A histidine in a loop lined with arginine and lysine marks the binding site on this target, a Bacteroidota protein with an AbiEi family antitoxin domain of the type IV toxin-antitoxin class. The binder is a helical miniprotein of 63 residues. None of these designs has been made or assayed, so structures and outcomes alike are computed.

Target sequence: MEIKKKDIAKKLKPGMVFRRENASIWSKAVDRDLKELLEVGTLKKAATGLYYVPRKSVYGVLPPDDKELVAGFLKDPNFLLTSPNNFNTLGLGTTQLYNSKIVYNRKRHGKHTLAGKTFDFRIRHAFPKKLNDLFLFVDLVNNIDYLAENKQLLLQKIKAKAQTLDRTELKKQVLKYGTERTKKFFKTNQLI

Starting binder: SEEEKELFKPFSQSYEDLTEQEPDLTPEQLYKQSRANFFEIADGLGYKGFTLEDFEEFYARVQ

Computed backbone of the complex, before any changes:
């Protein structure tokens, strides 16, 4: 009975993230159908033109996974999701916790709120498919001015750490993933 | 040209996003944030040699 008027609802799965233009494949009256589904709580809006189906858990209703939100927002699966909190795993004495996540990508730059979560989108021509410690080490230097850490102390620890790493591999990572400022830092200090 | 549009697409998209998300920025705030974004994007893409004049030309064009 209501299924014919809400063909979109038949396609929805918990945790699904989709754009308005994707929904037009399933419905001839997409704006009306989306409005109705939003009103009853079947859908929520993540951002302009971006929607999600809430997930259910034993603890209540959950938003989608961050990777799903970001992929939907970018219309591109090619990105690297990380966080400044990951720098704390490098053993360099950083301790601060940050609420936002970093998205290295090819399309968008700036802060965006998706489903109540803050993402800092940063355009880069290259980024690895998966996080790894050597990338994170280089990226720490890329991000040092954004951190609420003692910069001079951290730079001393970075220099010491760099001297314990394989120089050839470090050079490859710096040249591929370092900003121009980061490349200059490593070269000037003879770390690569 | 299409080449110029494609080259500056990340820059233009960033400006559009900023104005949509922060409609209440003063002209001074919009200029400053747009300038920061411009050079951050340029650096992230590996573009060297962009000057303040390059930004000013871009900014005038997107107004």

The first round is Q13N+K48V. The binder's Gln13, in helix 1, rests against target Arg108, and its loop residue Lys48 forms a salt bridge with target Glu180. There is reason to expect that these swaps weaken binding. Asn13 only grazes target Lys107, and Val48 touches Glu180 without pairing with its charge. Either loss could be responsible, and the starting design remains the parent sequence.

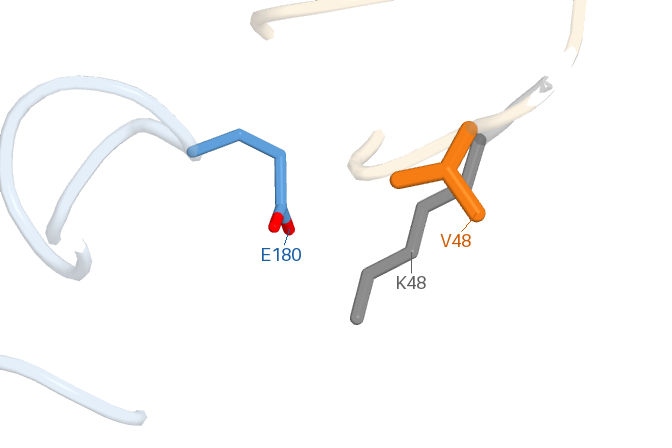
K48V beside target Glu180, with the old side chain gray, the new one orange and target residues blue. Dashes in these pictures mark polar contacts in a single prediction; a bond that most other predictions lack is treated as absent in the text.

Next is E20R+E40D+I41L. Binder Glu20 hydrogen-bonds to target Thr48; in helix 2, Glu40 hydrogen-bonds to target His109, and Ile41 lies against His109 and Ile123. Following these swaps, the modelled complex shows greatly impaired binding. Arg20 finds no lasting partner, though Asp40 adds bonds to target Arg124 and Tyr146 and Leu41 keeps its neighbors. The binder shifts, breaking the backbone hydrogen bond between its Gly44 and target His125, which may outweigh the gains.

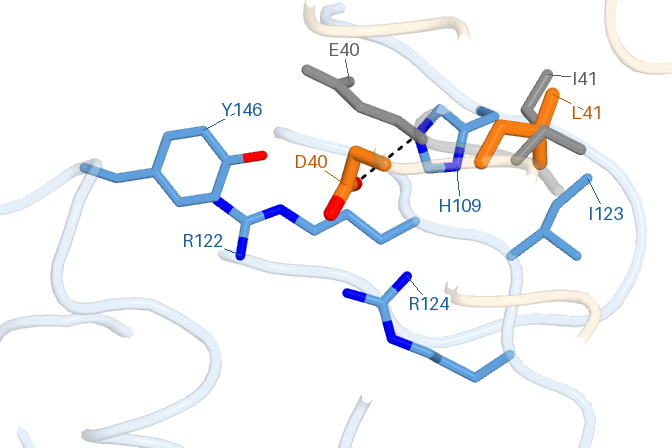
E40D+I41L with target His109, Arg122, Ile123, Arg124 and Tyr146.

Consider I41V+K48L, which shortens the isoleucine touching target His109 and Ile123 and replaces the lysine paired with Glu180. Relative to the parent sequence, predicted affinity is lowered. Val41 keeps both neighbors, but Leu48 cannot form the salt bridge, and binder Asn37 leaves His109. The missing charge is again a suspect.

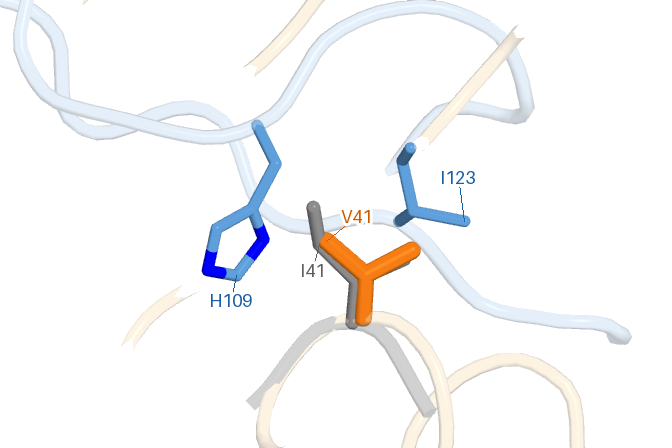
I41V with target His109 and Ile123.

In P10V+Y59F, binder Pro10 in helix 1 only brushes target Lys107 and Ile123, while Tyr59 in helix 3 has no stable contact. Per the model, the pair probably boosts affinity. Val10 settles against Ile123, binder Asn37 and Glu40 engage His109 more fully, and Phe59 stays off the interface. Added hydrophobic contact is a plausible cause, though neither swap is tried alone. This becomes the parent sequence.

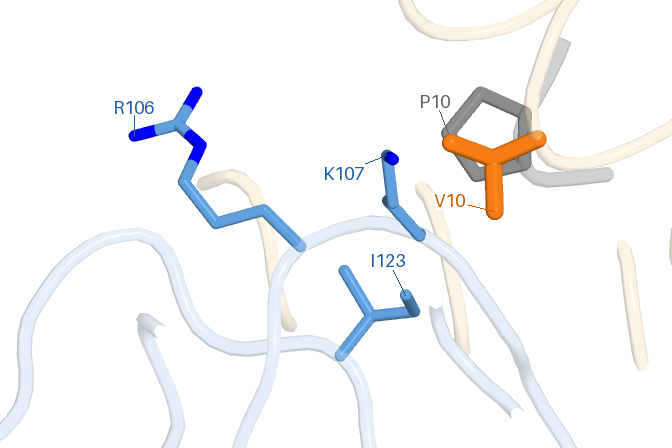
P10V with target Arg106, Lys107 and Ile123.

Q13V+E40Q+G44M alters the binder's contacts with target Arg108, His109 and the His125 backbone, respectively. There is reason to expect much weaker binding. No reliable bound arrangement emerges, so new contacts cannot be read. Glycine allows two backbones to approach closely, and methionine may not fit there.

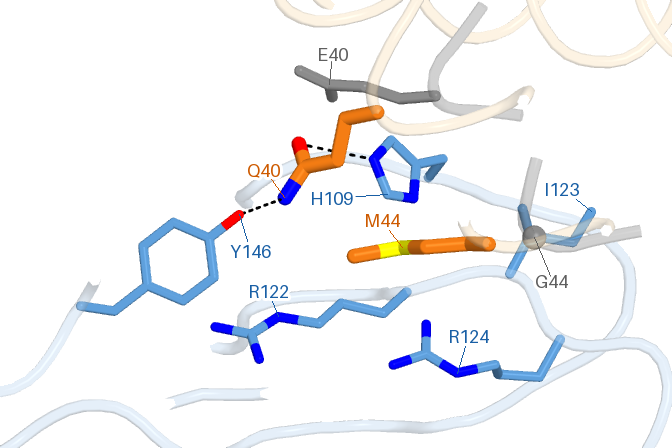
G44M+E40Q with target His109, Arg122, Ile123, Arg124 and Tyr146.

I41A+K48D trims the side chain lying against target His109 and Ile123 and reverses the charge facing Glu180. Following these swaps, predicted binding is severely impaired. Ala41 and Val10 both lose Ile123, the Gly44 backbone bond disappears, and Asp48 puts a negative charge near Glu180. Lost packing and repulsion probably both contribute.

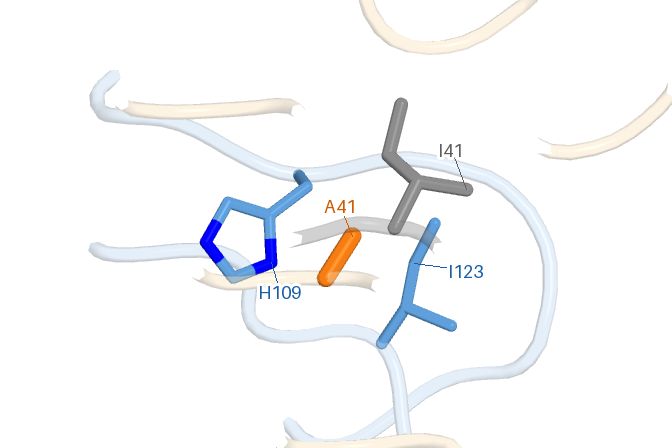
I41A with target His109 and Ile123.

Consider Q13E+P23S, where binder Gln13 touches target Arg108 and Pro23, in a loop, has no steady partner. Computed affinity is lowered relative to the parent sequence. Glu13 gains a salt bridge with Arg108, binder Asn37 loses its hydrogen bond to His109, and Ser23 stays clear. The contacts do not readily explain the result, but an added salt bridge evidently guarantees nothing.

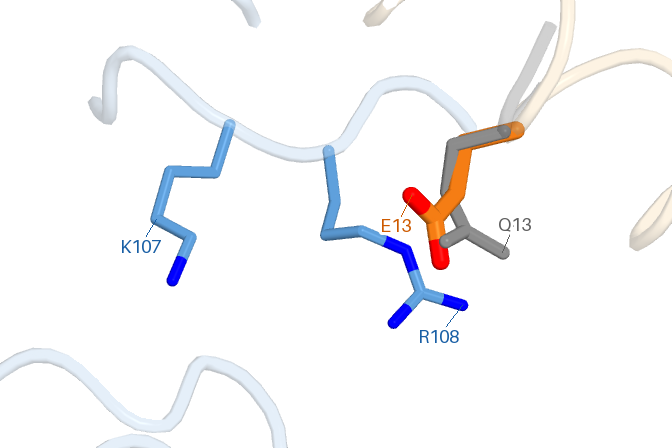
Q13E with target Lys107 and Arg108.

I41F+G46A+K48L changes the isoleucine against target His109 and Ile123, a loop glycine skimming His125, and the partner of Glu180. Per the model, affinity probably falls sharply. Ala46 meets His125, but Phe41 loses Ile123, Leu48 loses Glu180, and binder Asn37 slips off His109. The ring may be too bulky for position 41.

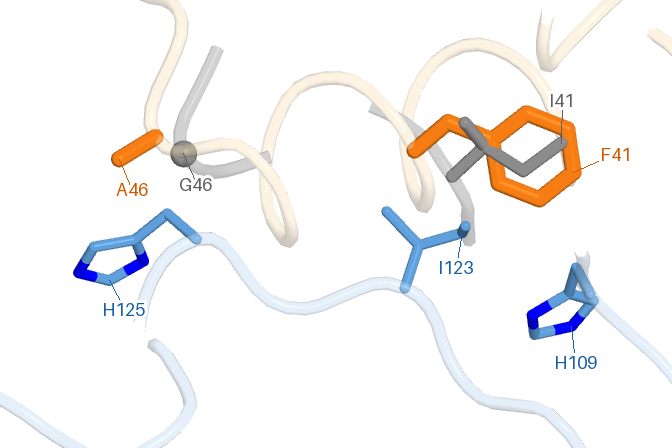
I41F+G46A with target His109, Ile123 and His125.

E40P+I41V+G44Q replaces the helix 2 residues that meet target His109, Ile123 and the His125 backbone. There is reason to expect that binding becomes far weaker. The binder has no dependable placement. Proline could distort the helix, and glutamine could crowd the space at position 44.

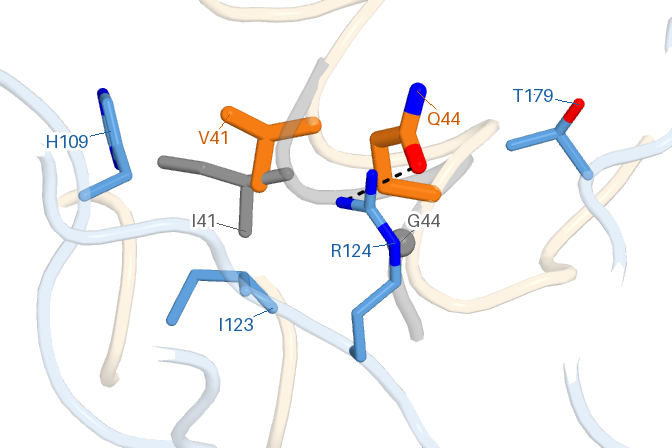
G44Q+I41V with target His109, Ile123, Arg124 and Thr179.

In N37F+E40A+K48Y, binder Asn37 and Glu40 both hydrogen-bond to target His109, and Lys48 pairs with Glu180. Following the swaps, the modelled complex shows essentially unchanged binding, and the parent sequence stays. Phe37 leans on His109, Ala40 hardly reaches it, and Tyr48 hydrogen-bonds to Glu180. The side-chain bonds to His109 appear replaceable, and tyrosine may supply a polar link that valine and leucine cannot.

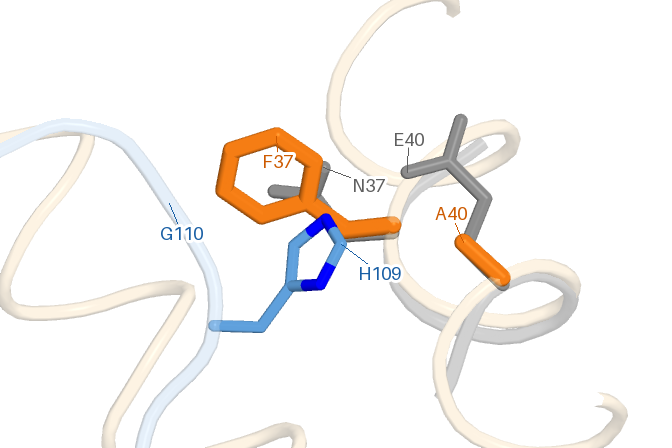
N37F+E40A with target His109 and Gly110.

Consider K5E+N37D, involving binder Lys5, which has no steady contact, and Asn37, bonded to target His109. Predicted affinity is neither appreciably raised nor lowered. Asp37 preserves the asparagine's contacts, as its similar shape would suggest, while binder Glu40 loses its hydrogen bond to His109. The pair is not kept.

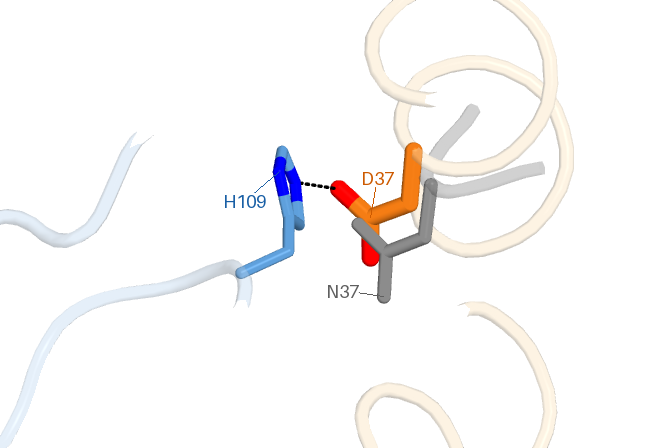
N37D beside target His109.

S14A+N37D+G46A changes binder Ser14 and Asn37, both against target His109, and Gly46, at the edge of His125. Per the model, this probably boosts affinity. Ala14 and Asp37 maintain contact with His109, and Ala46 rests on His125. Since N37D made little difference alongside K5E, the alanines are the likelier contributors, perhaps by steadying helix 1 and adding nonpolar contact. All three swaps enter the parent sequence.

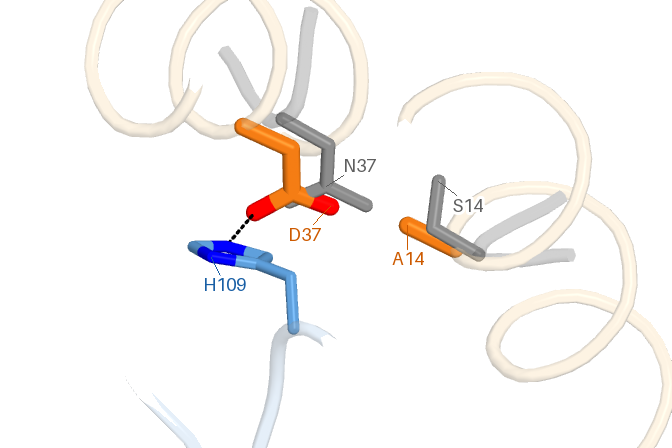
N37D+S14A around target His109.

In D17E+G44L+A46S, binder Asp17 pairs with target Arg108 and touches His112, while Gly44 and Ala46 meet His125. There is reason to expect a large loss of binding. The model yields no trustworthy complex. A side chain at position 44 is again suspect, so little can be concluded about the other swaps.

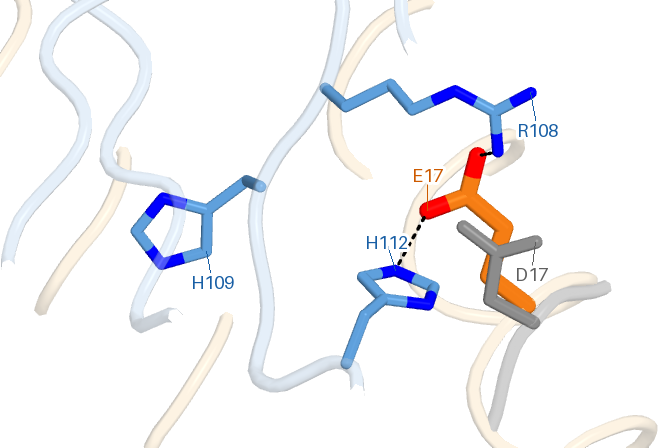
D17E with target Arg108, His109 and His112.

Q13D+A14Y+Y47N replaces binder residues touching target Arg108, His109 and, faintly, Arg106. Following these swaps, the complex is predicted to show impaired binding. Tyr14 still contacts His109, but Asp13 and Asn47 have no lasting partners. Like asparagine, aspartate may be too short to reach along Arg108.

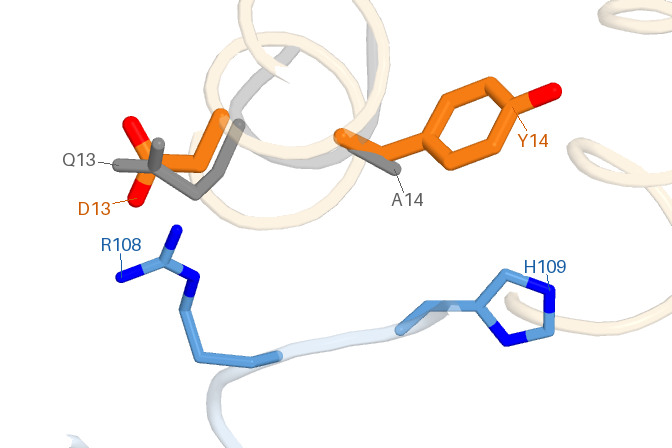
A14Y+Q13D with target Arg108 and His109.

Consider G44L+Y47W, at the glycine bonded to the target's His125 backbone and the loop tyrosine grazing Arg106. Predicted affinity is drastically lowered. No credible binding arrangement is found. Every replacement of Gly44 shares this result, which suggests there is no room for a large side chain, although each comes with other swaps.

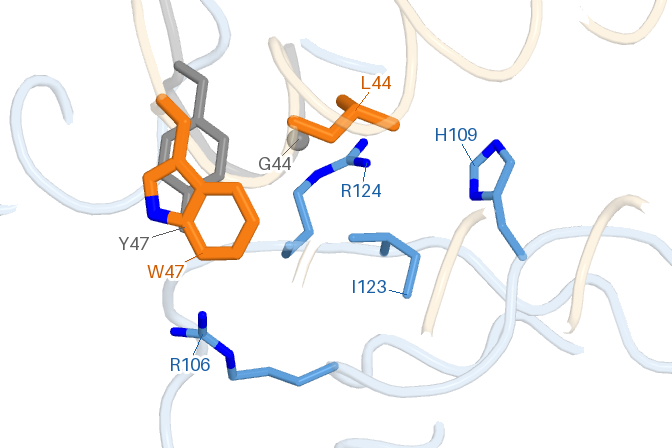
G44L+Y47W with target Arg106, His109, Ile123 and Arg124.

Q33R+L45F changes two binder residues in helix 2: Gln33, without a steady contact, and Leu45, against target Ile123. Per the model, the pair probably raises affinity. Phe45 retains Ile123 and also reaches Arg106, whose long side chain suits an aromatic neighbor. Arg33 stays off the target, making the ring the likelier cause. Both swaps are carried forward.

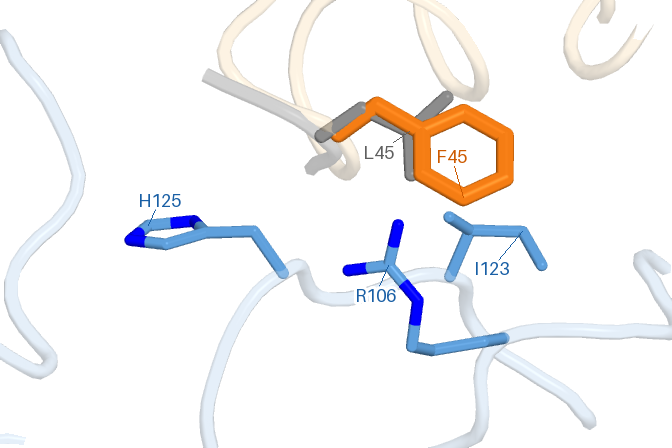
L45F with target Arg106, Ile123 and His125.

This design, combining P10V+S14A+Q33R+N37D+L45F+G46A+Y59F, is the best overall. It has a confidently modelled interface and is predicted to bind far better than the start.

Final binder: SEEEKELFKVFSQAYEDLTEQEPDLTPEQLYKRSRADFFEIADGFAYKGFTLEDFEEFFARVQ

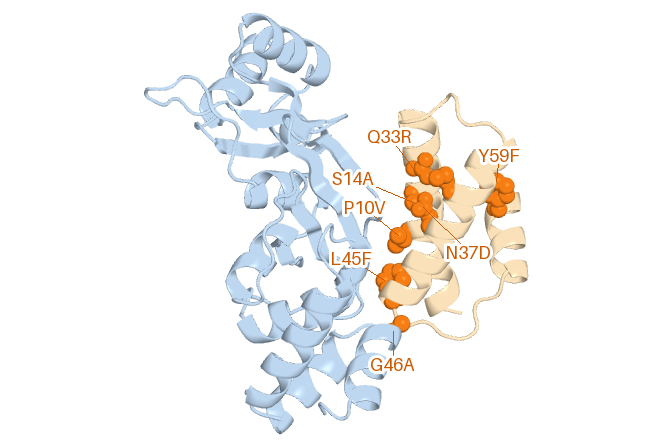
The whole final complex, with the target pale blue, the binder pale orange and side chains that differ from the start as orange spheres.

The predictions favor a binder that covers target Ile123 with fitted hydrophobic side chains: Val10, Ile41 and Phe45, the last also reaching Arg106. Around target His109 they favor Ala14, Ile41 and a residue such as Asp37 that keeps contact, with individual hydrogen bonds appearing less important. At target His125 they favor Gly44 for the close backbone bond and a small Ala46 nearby.

The favored polar contacts are binder Gln13 along target Arg108, Asp17 with Arg108 and His112, Gln21 with Lys111 and His112, and Glu6 with Arg106, though Glu6 and Gln21 are never varied. Target Glu180 appears to want a hydrogen-bond donor at position 48, with lysine retained and tyrosine apparently tolerated. Bearing in mind that all swaps come in combinations, the predictions argue against bulk at binder position 44, replacing Gln13 or Ile41, and aliphatic or acidic side chains at position 48.